A nanobody against a Mop domain-containing protein

The starting design was a 114-residue nanobody that set all three binding loops (CDRs) against the strands and neighboring loops of a Mop domain-containing protein from Gammaproteobacteria.

Target: MKISARNQLPGIITEITAGAVNSEVSLRLANDQVLTAIITAASVEKLDLQVGKAAYAIIKASSVMLVTGTAVTTSARNQLAGAVSQVTQGAVNSEVILDMGANISIAAIITKDSCERLELDKGQSAHALIKASCIMLAVDA

Starting design: QVQLVESGGGLVQAGGSLRLSCAASGSIPSNSYVGWYRQAPGKQRELVAAILGERATYYADSVKGRFTLSRDNAKNTVYLQMNSLKPEDTAVYYCNVRQYGNYWGQGTQVTVSS

Folding the sequences together gives this model.
């Protein structure tokens, strides 16, 4: 599977909560953190998503927000804990990689100003904030 | 290309235990998904247990508390410990690896006599 989204996170489906139009699908990642996606009920059926089966969370790096310090209360359903392993500064944007353990990492693209304001350096703890509606799901063919 | 070989099946009395192994001829990434499926004659194949990485696990309700998955990355092997076996556990058990691809073993027979 090859796609342009920077983040492809393998998970085990642990819960599917059906709604009339949308369904919530929870994935457990290799580090035991849980990620929730909101996708259409039609997509759940089309992809044959079932509890216990593998799926991949597909997330654009630009859809990943970062916070430092302790976890915060926010409308974003997903707060994934990690430590900064790499910062690559560009002229306008910076790419930040969080190491989440268990050979999982997540890339975020944020503005250079935000990266400097948050003082993001290698080794710092941070959380990735991701709206459930910004997560696509994929399965192996 | 990954080749998978299941072993450890056999005949056992109800209440007994078996340990299944799924060994890979190539490398299995330590953060890959490994599932165990079973298929009884005339039935559809069903997922009974899965592990992602070293700790994230799933167990079907019918096997919870009786089956335990573990993983030895140094040996490229995943184990399914099956305790308190019941006649309804009788099936061919298949190992499935998902690593941006879909790989299956040939299966190992488990027969549980009453």
């Amino acid at each position: 599977m090859k796609i342009s989204a920077r983040n492809q996170l393998p998970g085990i489906i642990t819960e599917i909560t059906a709604g009339a139009v949308n369904s919530e699908v929870s994935l457990r990642l290799a580090n035991d953190q849980v990620l929730t996606a909101i996708i259409t009920a039609a997509s759940v059926e089309k992809l044959d998503l079932q509890v216990g089966k593998a799926a991949y969370a597909i997330i654009k790096a630009s859809s990943v927000m970062l916070v430092t310090g302790t976890a915060v209360t926010t409308s974003a359903r997903n707060q994934l804990a990690g430590a900064v392993s790499q910062v690559t500064q560009g002229a306008v944007n910076s790419e930040v990689i969080l190491d989440m353990g268990a050979n999982i990492s997540i890339a975020a693209i944020i503005t250079k100003d935000s990266c400097e304001r948050l003082e993001l350096d290698k080794g710092q703890s941070a959380h990735a904030l991701i709206k459930a509606s910004c997560i696509m799901l994929a399965v192996d063919a | 290309q990954v080749q998978l070989v299941e072993s450890g099946g056999g005949l056992v009395q109800a209440g007994g235990s078996l340990r299944l192994s799924c060994a890979a001829s190539g490398s299995i990434p330590s953060n890959s998904y490994v599932g165990w499926y079973r298929q009884a004659p005339g039935k559809q194949r069903e997922l009974v247990a899965a592990i992602l990485g070293e700790r994230a696990t799933y167990y079907a309700d019918s096997v919870k508390g009786r089956f335990t998955l573990s993983r030895d990355n140094a040996k490229n092997t995943v184990y399914l410990q099956m305790n308190s076996l019941k006649p309804e556990d009788t099936a061919v058990y298949y190992c499935n690896v998902r690593q941006y691809g879909n790989y299956w073993g040939q299966g190992t027979q488990v027969t549980v006599s009453s």

Numbering is sequential along each chain, not an antibody scheme. Binder Tyr33 and Leu52 met around target Ile12, while binder Ser30 and Gly101 hydrogen-bonded to target loops. All structures and binding outcomes here were computed, not measured.

1. The round changed binder leucine 52 to valine, tyrosine 58 to leucine and glycine 101 to lysine. Leu52 had covered target Pro10, Gly11, Ile12, Leu29 and Ala30; Tyr58 had touched target Val51 and Gly52; Gly101's backbone had hydrogen-bonded to target Asp140. This sequence was predicted to bind far more loosely. No reliable pose emerged to separate the edits' effects.

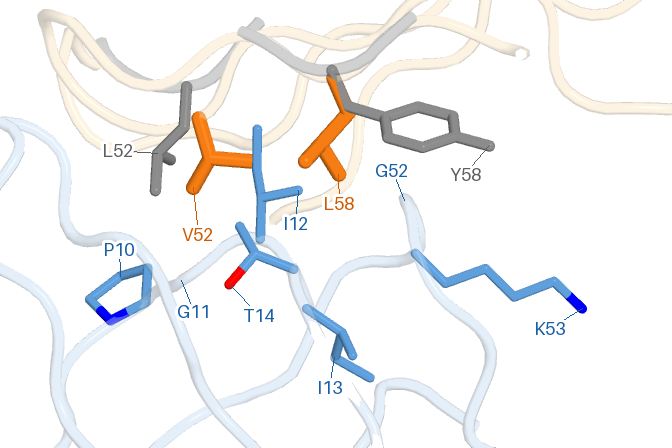
Leucine 52 to valine and tyrosine 58 to leucine (old gray, new orange), overlaid on the earlier pose near target Ile12 and Gly52 (blue). The close-ups each come from a single predicted structure, whose polar contacts are dashed; the text follows the consensus of the predictions, so the two can differ.

2. Tyrosine 33 went to glutamine, tyrosine 58 to isoleucine and arginine 98 to tryptophan. Tyr33 had contacted target Ile12, Gly52, Lys53 and Ala54; Tyr58, target Val51 and Gly52; Arg98, target Ala54 and Asp140. Against the working design, still the starting sequence, predicted affinity fell sharply. The pose was uncertain; removing two rings may have cost packing.

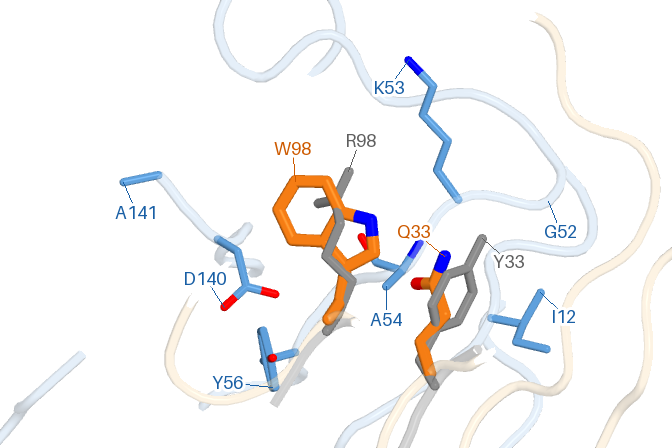
Tyrosine 33 to glutamine and arginine 98 to tryptophan, overlaid near target Ile12 and Asp140.

3. Tyrosine 33 went to phenylalanine, alanine 50 to tyrosine and leucine 52 to asparagine. All three had touched target Ile12, Ala50 only lightly. Following these edits, modelled binding was far weaker. No dependable pose formed; polar asparagine may have suited this nonpolar patch poorly.

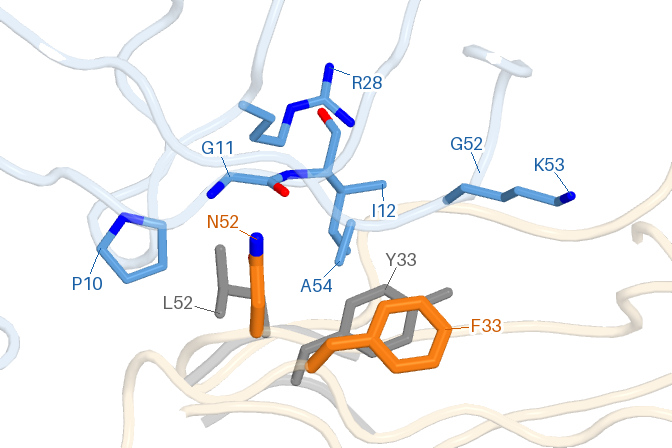
Leucine 52 to asparagine and tyrosine 33 to phenylalanine, overlaid near target Pro10 and Ile12.

4. Alanine 50 went to methionine, arginine 55 to tyrosine and tyrosine 100 to isoleucine. Ala50 had grazed target Ile12, Arg55 had salt-bridged target Asp32, and Tyr100 had rested against target Met1 and Tyr56. This form was predicted to grip far less tightly. Its placement was unresolved, leaving the cause open.

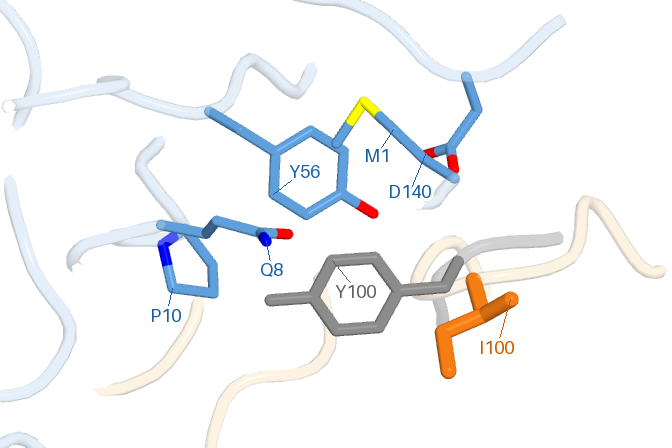
Tyrosine 100 to isoleucine, overlaid near target Met1 and Tyr56.

5. Asparagine 31 went to serine, tyrosine 58 to phenylalanine and tyrosine 100 to leucine. Their partners had included target Asn103, Val51 and Tyr56, respectively. The resulting sequence bound far more loosely in the prediction. Without a trustworthy pose, contacts could not explain why.

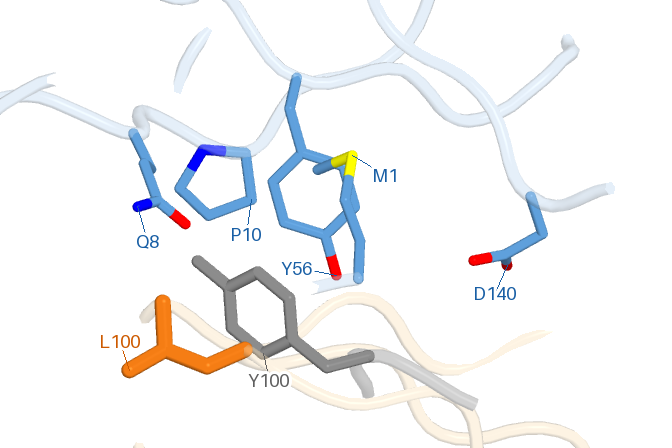
Tyrosine 100 to leucine, near target Met1 and Tyr56.

6. Arginine 98 and asparagine 102 both went to glutamine. Arg98 had pressed against target Ala54 and Asp140, and Asn102 had brushed target Ala141. Predicted affinity stayed about at baseline, and the working design was retained. Gln98 made only light contact, while Gln102 met target Asp140 and hydrogen-bonded to target Ala141's backbone, perhaps offsetting that loss.

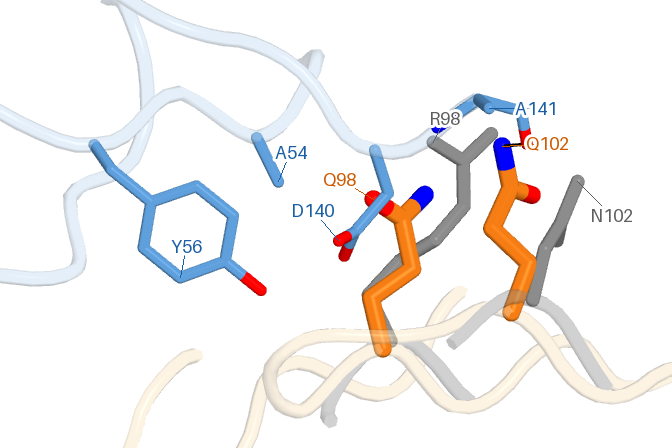
Arginine 98 and asparagine 102 to glutamine, near target Asp140 and Ala141.

7. Serine 32 went to alanine, alanine 56 to valine and tyrosine 100 to phenylalanine. Ser32 had lacked a steady partner; Ala56 had touched target Arg28; Tyr100, target Met1 and Tyr56. Following these edits, predicted binding was stronger, and this became the working design. Val56 added target Ala30 and Asp32, and Phe100 added target Gln8 and Pro10, although binder Asn31 stopped packing against target Asn103. Broader coverage by nonpolar side chains probably helped, but no edit was isolated.

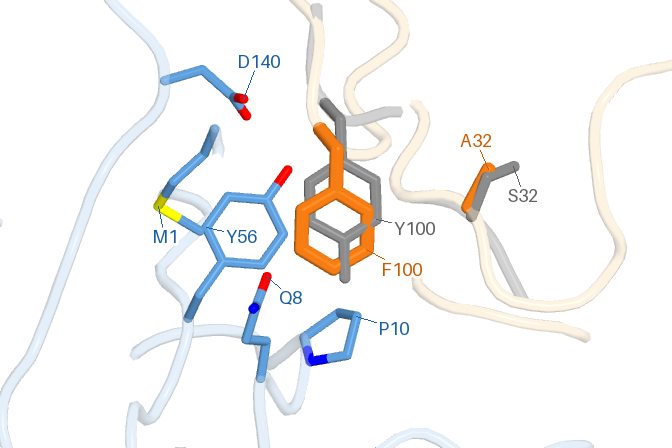
Tyrosine 100 to phenylalanine and serine 32 to alanine, with target Gln8, Pro10 and Tyr56.

8. Leucine 52 went to isoleucine, arginine 55 to lysine and phenylalanine 100 to leucine. Leu52 and Phe100 had shared target Pro10, and Arg55 had by now hydrogen-bonded to target Asn31's backbone. This form's computed grip was far looser. Ile52 lost target Leu29, Leu100 only skimmed target Gln8 and Tyr56, and binder Gly101 lost its hydrogen bond. Lys55 approached target Arg28, so charge repulsion may have compounded thinner packing.

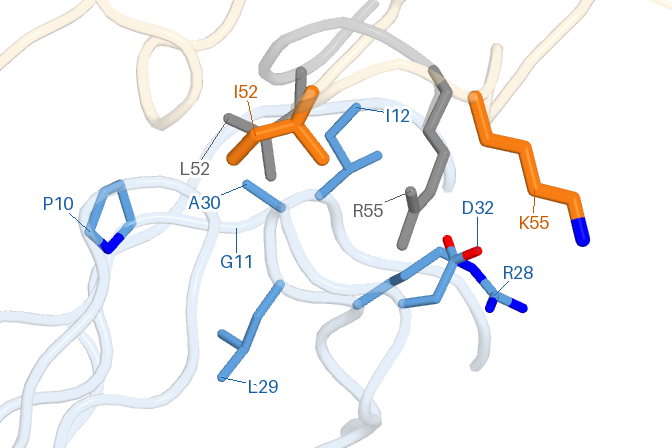
Leucine 52 to isoleucine and arginine 55 to lysine, near target Arg28 and Leu29.

9. Arginine 98 and asparagine 102 again went to glutamine. Arg98 had lain against target Ala54 and Asp140, and Asn102 had hydrogen-bonded to target Ala141's backbone. This sequence was predicted to bind more tightly and was carried forward. Gln102 kept that bond and Gln98 touched only lightly, so contacts did not explain the gain. Given round 6, the pair's value apparently depended on the surrounding sequence.

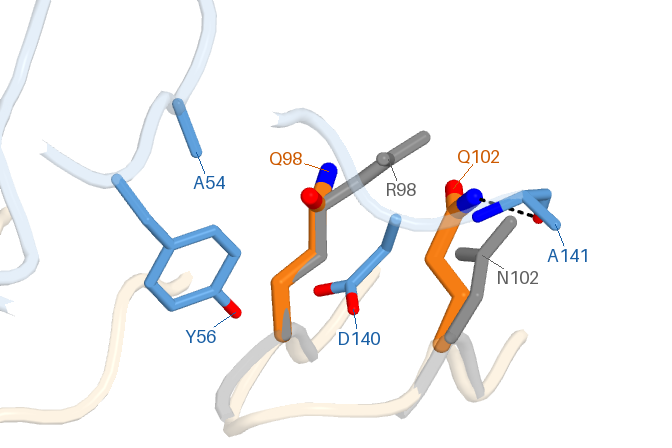
Arginine 98 and asparagine 102 to glutamine, near target Ala54 and Ala141.

10. Leucine 52 went to valine, arginine 55 to threonine and glutamine 102 to asparagine. Leu52 had covered the target's Ile12 patch; the others had hydrogen-bonded to target Asn31 and Ala141, respectively. Relative to the working design, predicted affinity dropped. Asn102 kept its bond, but Val52 lost target Pro10 and Leu29, Thr55 had no lasting contact, and binder Ser30 lost its hydrogen bond. The shorter side chains at 52 and 55 probably lacked reach.

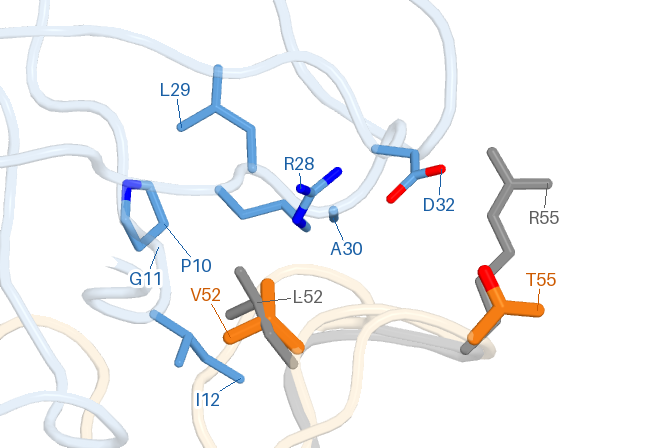
Leucine 52 to valine and arginine 55 to threonine, near target Pro10 and Leu29.

11. Leucine 52 went to arginine, valine 56 to isoleucine and glutamine 98 to valine. Leu52 and Val56 had shared target Ala30, and Gln98 had grazed target Ala54. Afterward, expected binding was much weaker. No credible pose emerged; burying arginine's charge in a nonpolar patch was one plausible cost.

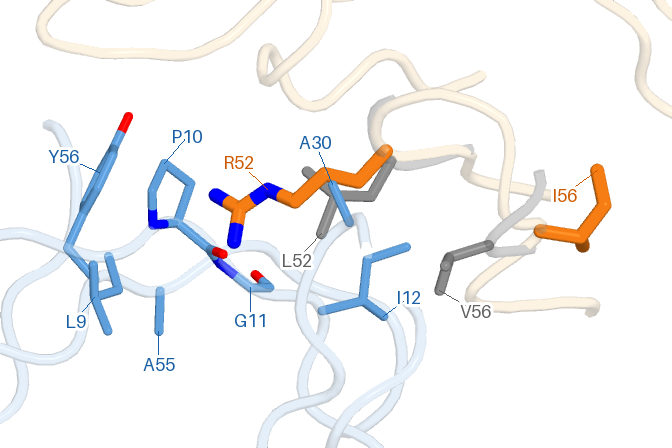
Leucine 52 to arginine and valine 56 to isoleucine, overlaid near target Ile12 and Ala30.

12. Isoleucine 28 went to leucine, proline 29 to aspartate and asparagine 31 to leucine. Only binder Asn31 had made contact, brushing target Pro10, Ala102 and Asn103. This form was predicted to grip more tightly and became the working design. Leu31 settled against target Pro10 and Ile104, a likely hydrophobic gain. Leu28 and Asp29 had no steady partners but might have altered the loop's shape.

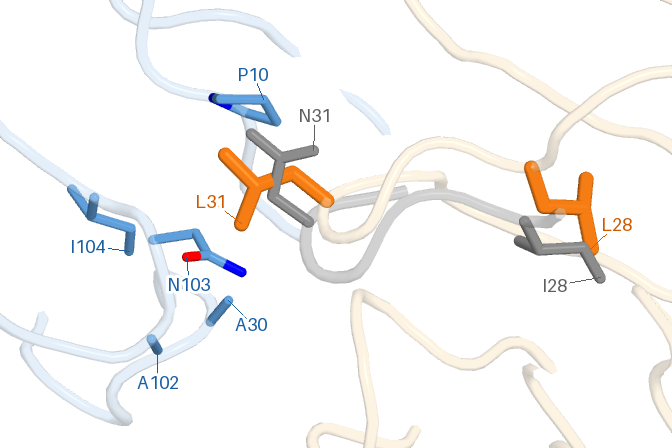
Asparagine 31 and isoleucine 28 to leucine, with target Pro10 and Ile104.

13. Tyrosine 33 went to valine and phenylalanine 100 to leucine. Tyr33 had covered target Ile12, Lys53 and Ala54 and hydrogen-bonded to target Gly52's backbone; Phe100 had spanned target Met1, Gln8, Pro10 and Tyr56. The modelled sequence bound more loosely. Val33 lost the bond and target Lys53, while Leu100 retained only target Tyr56, suggesting that smaller side chains could not match the rings' coverage.

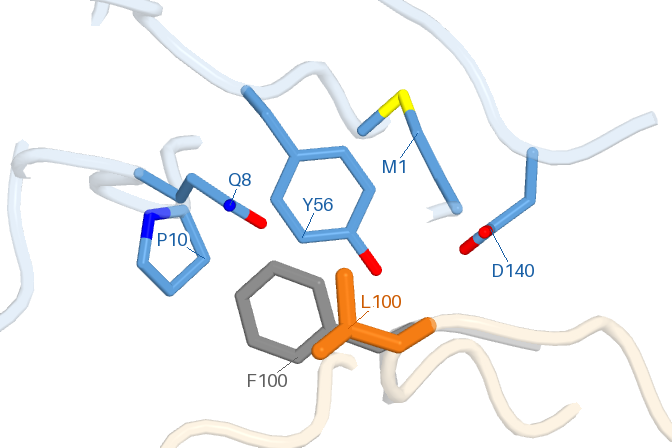
Phenylalanine 100 to leucine, near target Pro10 and Tyr56.

14. Serine 30 went to glutamine, tyrosine 33 to methionine and tyrosine 58 to histidine. Ser30 and Tyr33 had hydrogen-bonded to target Asn103 and Gly52, respectively, and Tyr58 had touched target Val51. Computed affinity fell far below the working design's. Both bonds vanished, Met33 lost target Lys53, and His58 traded target Val51 for Ile12. New packing against target Asn103 apparently could not compensate.

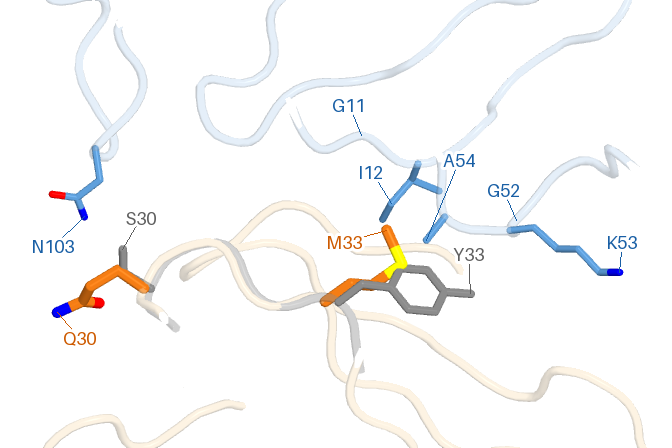
Tyrosine 33 to methionine and serine 30 to glutamine, near target Gly52 and Asn103.

15. Leucine 52 went to tyrosine, glutamine 98 to tryptophan and glutamine 102 to methionine. Leu52 had covered the target's Ile12 patch, Gln98 had skimmed target Asp140, and Gln102 had hydrogen-bonded to target Ala141. Following these edits, predicted binding was far weaker. The pose was unresolved; bulky rings may have crowded the interface.

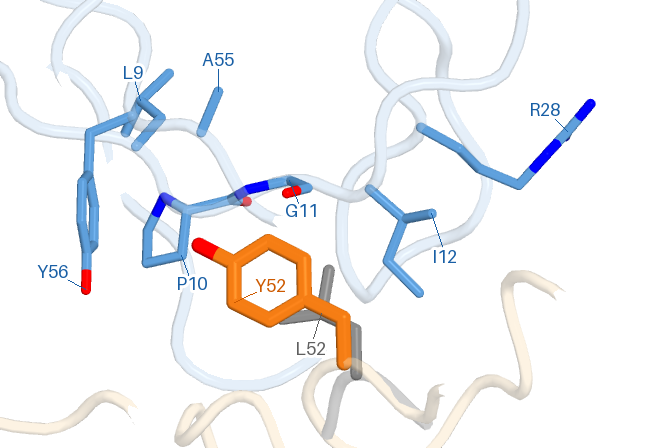
Leucine 52 to tyrosine, overlaid near target Pro10 and Ile12.

The best design came from round 12 and carried the edits of rounds 7, 9 and 12. It was predicted to bind far better than the start, with a confidently modelled interface.

Final design: QVQLVESGGGLVQAGGSLRLSCAASGSLDSLAYVGWYRQAPGKQRELVAAILGERVTYYADSVKGRFTLSRDNAKNTVYLQMNSLKPEDTAVYYCNVQQFGQYWGQGTQVTVSS

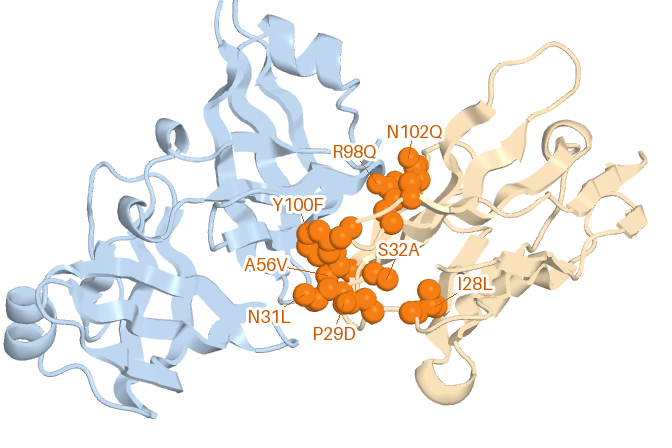
The final complex, with target pale blue, binder pale orange and changed side chains as orange spheres.

The predictions favored nonpolar cover around target Pro10 and Ile12, supplied by binder Leu31, Leu52 and Phe100. They favored tyrosine at binder 33, which both packed and hydrogen-bonded, with binder Leu47 and Tyr58 beside target Gly52 and binder Val56 against target Arg28 and Ala30. Hydrogen bonds from binder Ser30, the Gly101 backbone and Gln102 reached target Asn103, Asp140 and Ala141, respectively.

They disfavored every variant that replaced binder Leu52, Tyr33, Arg55 or Tyr58, removed the ring at 100, enlarged Ala50 or put tryptophan at 98. Because edits always came in groups, these preferences for individual positions remained inferences.